The target was the putative HNH nuclease YajD from Eubacteriales, possibly just one domain of it.

Target sequence: MRIELFDAIKQGDTRKFYKSKEWLAKRSQIKIRDNNECQKCKRRGRYSKATCVHHKKHLKDYPELALTDDNLESLCDPCHNEEHPEKLIKKESSKKFINEERWE

Starting nanobody, numbered sequentially along the chain: QVQLQESGGGLVQAGGSLRLSCTYSGQISDDYVFGWFRQAPGKERETVATIYLLFGTTQYADAVKGRFTISRDNAKDTVYLEMNSLKPEDTAVYYCASLPVLLDPYTELNWGQGTQVTVSS

Folding the sequences together gives this model.
């Protein structure tokens, strides 16, 4: 990961990371690895289409794991919200603003 | 729309090798991820390997690490899966899939039709 992205995360500017080619490529690679399925639902014996890629250890706390495959899993919106209850208020935003919920 | 066609499957003895091909057509850039999947009878489809075309970054399922290699030949518009040290448990229909690298998280995987690999003991 480029030093500029690492520094931006450390300074609280995670949007720069989530718009980066590095992240978008990794996100697509994880989505294909996970067959576009929510991994929490799959562990529970259910199918749900994934809509985001989640950092198991939060990006702000573990920027060194930002692109680490084992730290990433695809989730559907309900399962992602379970991991980030602080983002439920943002869920009422338009679809154009859903990207912030997907960035964690 | 990317169109995918798999080939190269067949019957092989345990310990043998095969190379699968996924030829793609339509407008694509190097900003695509390709994956190989497999599905054995009565089992769920599982991811085998992925490659991001622009960086050449690869991932492998634990069960195939060290035995399978995903690669691409941009001149032939083809993604390969080189399978070595094949085992009977590798018997499955193998599928190629692609996904563009986009901001839109709702894009569906694009699938090929599949090719049968049978590994006899």

Nothing was measured in a lab, so every structure and outcome here is a computed prediction.

Round 1 changed the binder's D to F at position 31, T to M at 57 and D to Y at 104. Predicted binding fell sharply, and the complex could not be modelled reliably. D31 in CDR1 had formed a salt bridge with target K21, which phenylalanine cannot do. That was a plausible cost, though the other mutations could have contributed.

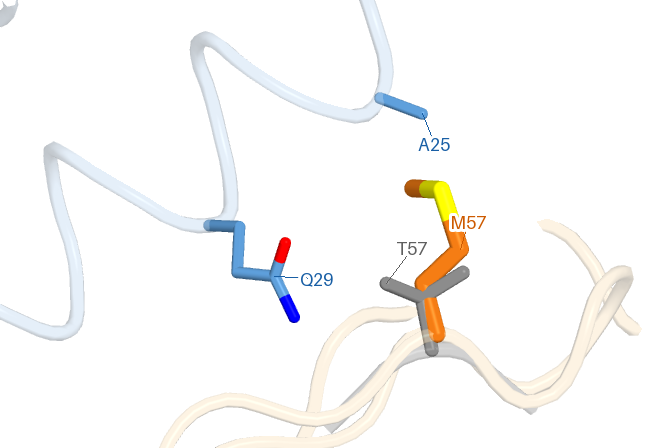
T to M at position 57 near target A25 and Q29, with the old side chain gray, the new one orange and target residues blue. Dashes in these pictures mark polar contacts in a single prediction; some don't hold up in repeat predictions, and the text doesn't count them.

Round 2 tried L to W at position 102 and L to E at 103, both in CDR3. The binder was expected to grip far more loosely than the baseline, and no dependable pose emerged. Both leucines had hydrogen-bonded to target R27 through their backbones, and L103 had rested against target L24. A bulky tryptophan may have displaced this stretch.

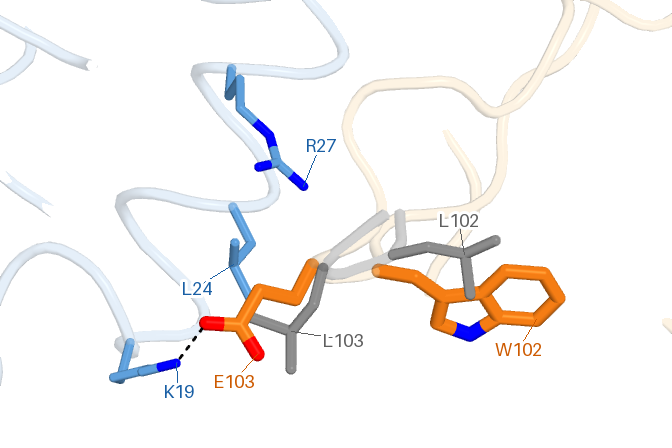
L to W at position 102 and L to E at 103, with target K19, L24 and R27.

Round 3 made L to F at position 102, L to D at 103 and L to F at 109. I read this as a large predicted loss, again without a trustworthy pose. Binder L109 had touched target I32 and N36. An aromatic at 102 was common to this round and the previous one, a hint rather than proof of crowding.

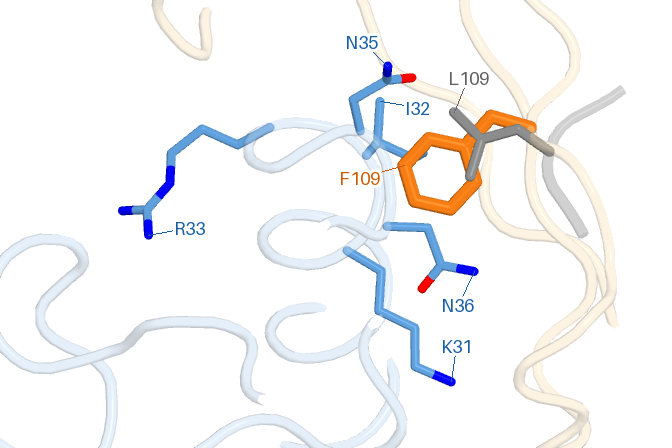
L to F at position 109, with target K31, I32, R33, N35 and N36.

Round 4 paired T to S at position 50 with L to E at 103. This favored predicted binding, and both mutations entered the baseline. In CDR2, S50 kept the hydrogen bond to target Q29 but gave up contact with target I32, which binder T47 picked up. E103 kept its backbone bond to target R27 and traded target L24 for F97. The gain came despite losing binder E44's salt bridge to target K42. Since glutamate was tolerated here, tryptophan became the likelier problem in round 2.

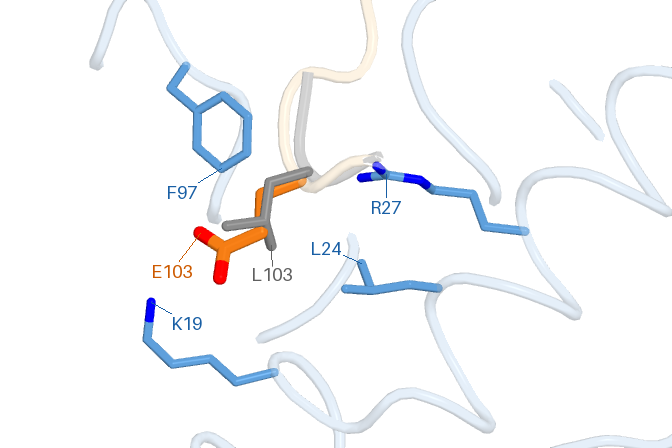
L to E at position 103, with target K19, L24, R27 and F97.

Round 5 tested Y to L at position 52 and V to T at 101. The expected effect on affinity was strongly detrimental. In CDR2, L52 still touched target A25 but no longer reached K21, and binder D31 lost its salt bridge to that lysine. T101 gained a backbone bond to target R27 but left A25. The tyrosine may have helped seat the binder against this helix.

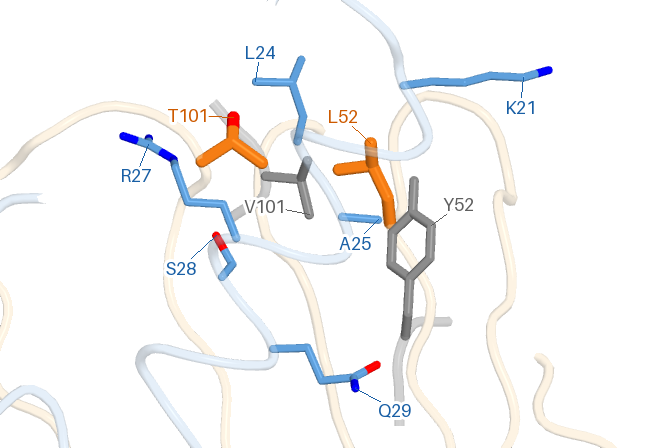
Y to L at position 52 and V to T at 101, with target K21, L24, A25 and R27.

Round 6 made Y to F at position 106 and E to Q at 108. The predictions flagged a possible affinity loss. F106 lay against target T51 just as the tyrosine had, whereas neutral Q108 lost the salt bridge to target K49 and found no steady partner. The missing charge seemed the likelier cause.

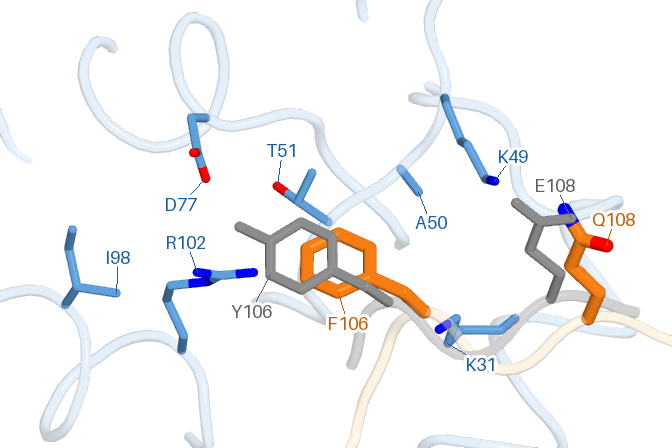
Y to F at position 106 and E to Q at 108, with target residues including K49 and T51.

Round 7 combined S to T at position 50, L to I at 99 and L to F at 109. Predicted binding went far down, and the binder could not be placed with confidence. L99 in CDR3 had sat against target S28 and I32. Isoleucine branches closer to the backbone and might have fitted poorly, but it was not tested alone.

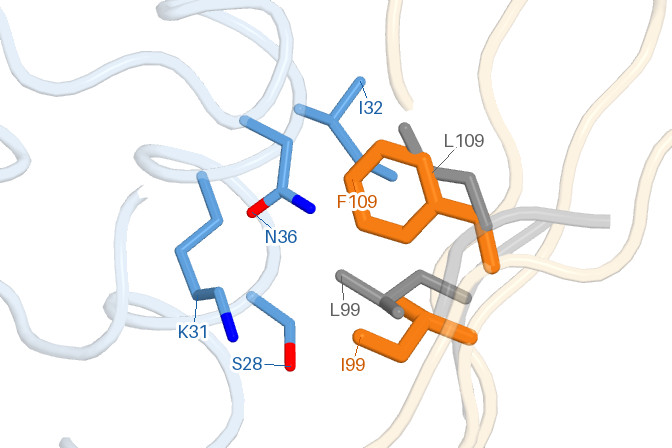
L to I at position 99 and L to F at 109, with target S28, K31, I32 and N36.

Round 8 tried F to Y at position 55 and P to D at 100. The modelled grip was much looser than the baseline's. In CDR2, Y55 kept target E22 but lost K21. P100 had only grazed target S28, and D100 had no steady partner. Binder V33, L99 and V101 also lost contacts along the helix, so the proline may have been holding CDR3 in shape.

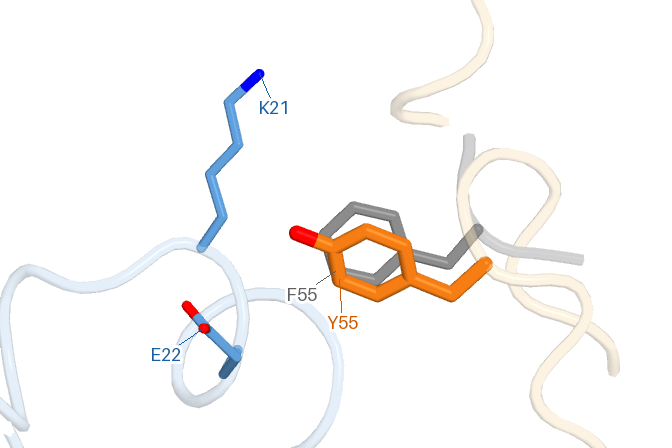
F to Y at position 55, with target K21 and E22.

Round 9 made S to T at position 50 and Y to W at 52. I took this as a major predicted loss, with no credible pose. Threonine had allowed a pose in the starting design, so I suspected that tryptophan was too large for the tyrosine's place against target K21 and A25.

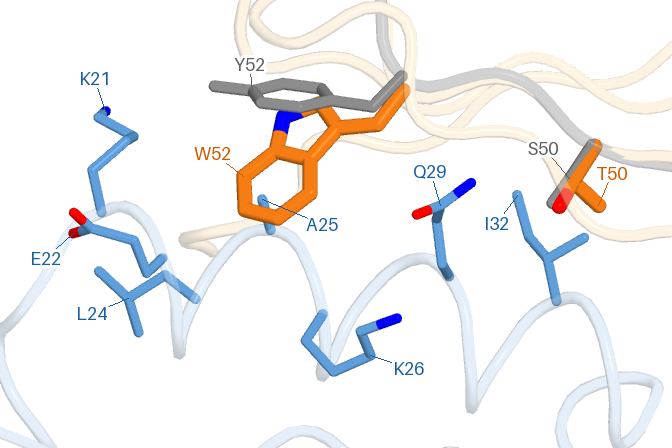
S to T at position 50 and Y to W at 52, laid onto the earlier pose near target K21, A25, Q29 and I32.

Round 10 changed F to M at position 55, T to W at 57 and L to K at 109. These strongly disfavored predicted binding and left the pose uncertain. They removed the ring against target K21 and E22, added bulk beside a backbone bond to target Q29, and put a charge where leucine had met hydrophobic target I32. Any of these could have hurt.

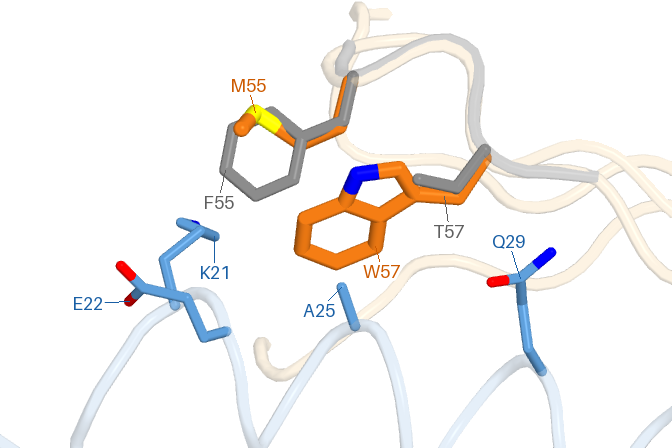
F to M at position 55 and T to W at 57, laid onto the earlier pose near target K21, E22, A25 and Q29.

Round 11 tested T to G at position 57, Y to A at 106 and L to G at 109. The computed effect on affinity was severely detrimental, with no reliable pose. Trimming 106 and 109 removed the side chains that had covered target T51 and I32, and the glycines may also have loosened the loops.

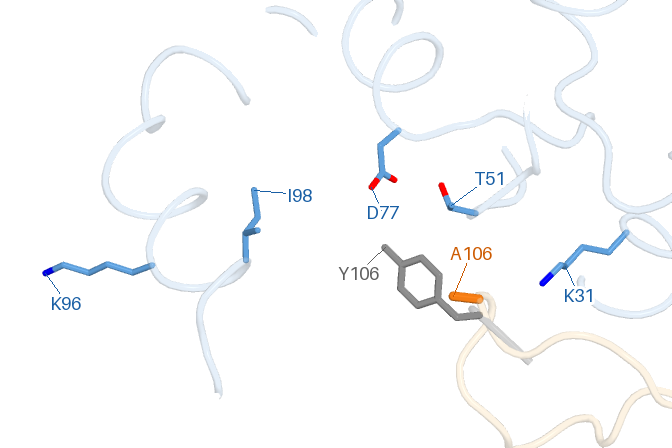
Y to A at position 106, with target residues including K31 and T51.

Round 12 made Q to L at position 59, L to T at 102 and T to D at 107. The predictions flagged a possible affinity gain, and all three joined the baseline. In CDR2, L59 gave up a hydrogen bond to target D69 but nestled against target Q29, R33 and D69, presumably along their carbon portions. T102 kept the backbone bond to target R27, D107 merely brushed target K31, and binder P100 gained a backbone bond to target S28. No single mutation could be credited.

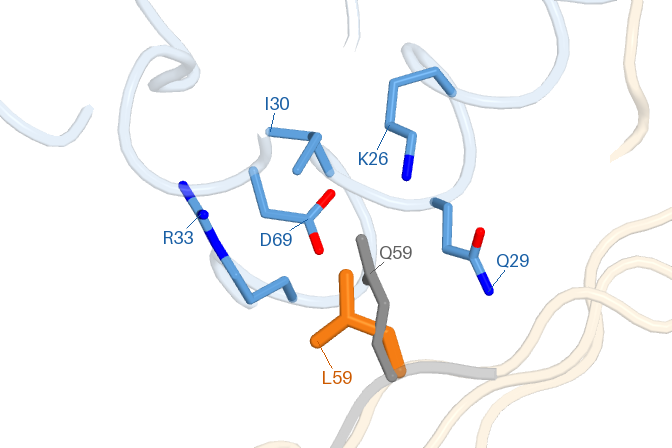
Q to L at position 59, with target residues including Q29, R33 and D69.

Round 13 tried G to H at position 35, Y to K at 52 and L to P at 59. Predicted binding dropped steeply, and no convincing pose remained. G35 in CDR1 had lain close to target I32, perhaps leaving no room for histidine. Lysine replaced the ring against target A25, and proline could have distorted the strand facing target Q29 and R33.

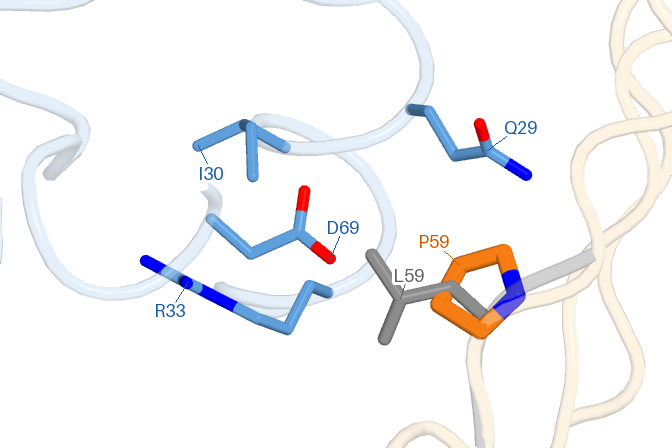
L to P at position 59, laid onto the earlier pose near target Q29, I30, R33 and D69.

Round 14 paired L to G at position 54 with L to F at 109. The binder was expected to grip more tightly than the baseline, and both mutations were kept. Position 54 in CDR2 had no steady contact before or after. F109 retained target I32 and N36 and also reached K31 and N35, so broader packing was a plausible explanation. The same phenylalanine had featured in the losses of rounds 3 and 7, suggesting that its companions or the earlier background mattered.

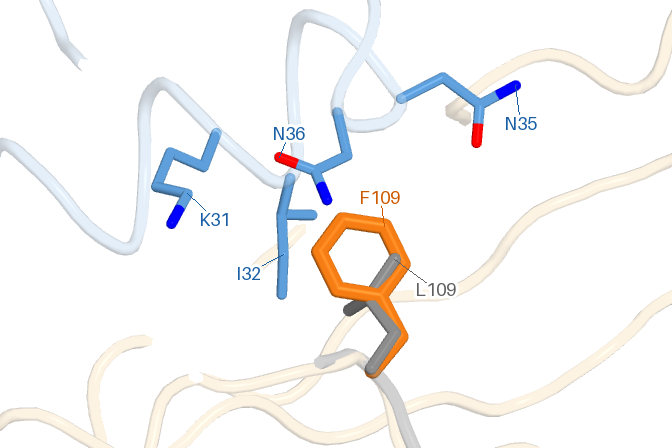
L to F at position 109, with target K31, I32, N35 and N36.

Round 15 made V to Y at position 33 and Y to I at 52. To me this was a heavy predicted loss, with the pose unresolved. V33 in CDR1 had fitted against target S28, Q29 and I32, where tyrosine probably lacked room. The ring against target A25 was also gone.

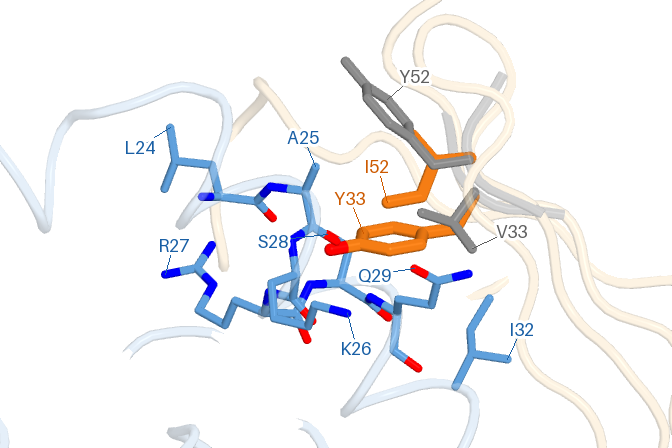
V to Y at position 33 and Y to I at 52, laid onto the earlier pose near target A25, S28, Q29 and I32.

Round 16 changed D to E at position 104 and D to N at 107. This was about neutral for predicted binding, so the baseline stayed. E104 turned a glancing contact with target R27 into a backbone hydrogen bond, while N107 only skimmed target N36. The contacts did not explain why the added bond brought no benefit.

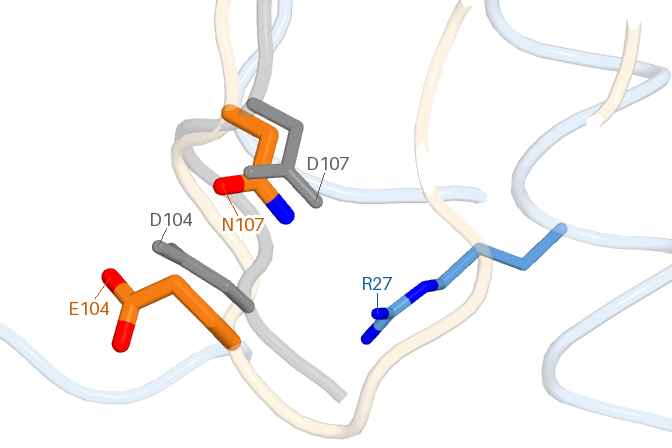
D to E at position 104 and D to N at 107, with target R27.

Round 17 tested S to T at position 50, L to Q at 59 and D to P at 107. The expected effect on affinity was detrimental. T50 regained target I32 and Q59 regained its hydrogen bond to target D69, while position 107 still had no steady partner. However, binder L99 and F109 both lost target K31, perhaps because proline reshaped CDR3.

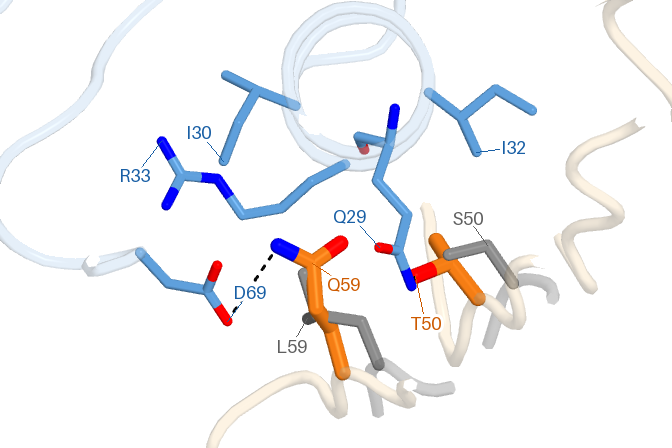
S to T at position 50 and L to Q at 59, with target Q29, I30, I32, R33 and D69.

The best design came from round 14, carrying S50, G54, L59, T102, E103, D107 and F109. Its predicted binding was far better than the starting nanobody's, with a confidently modelled interface.

Final sequence: QVQLQESGGGLVQAGGSLRLSCTYSGQISDDYVFGWFRQAPGKERETVASIYLGFGTTLYADAVKGRFTISRDNAKDTVYLEMNSLKPEDTAVYYCASLPVTEDPYDEFNWGQGTQVTVSS

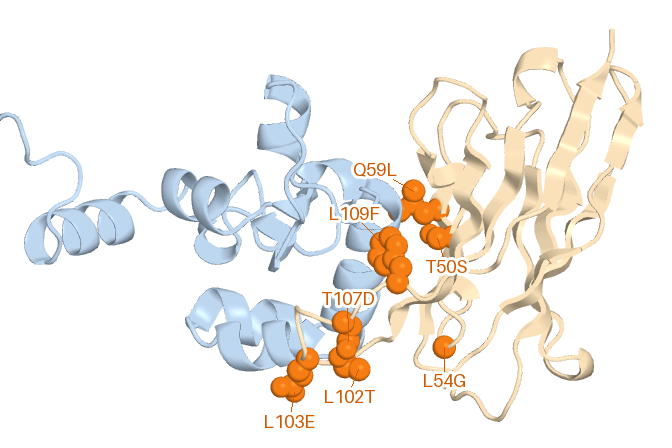
The whole final complex, with the target pale blue, the binder pale orange and side chains that differ from the start as orange spheres.

Overall, the predictions favored hydrophobic cover along the target helix from K21 to R33. Binder V33, F37, L99 and F109 surrounded target I32, L59 lay against target Q29 and R33, and Y52, F55 and V101 covered the helix's earlier turns. Polar anchors completed the fit: acidic binder D31 and E108 for target K21 and K49, a small hydroxyl at binder position 50 for target Q29, and CDR3 backbone bonds to target R27, S28 and K31.

The predictions disfavored designs that replaced binder Y52 or P100, removed either acidic anchor, added bulk at binder positions 33, 35, 57 or 102, or put lysine or glycine at 109. Every round changed several residues together, so these were patterns rather than isolated effects.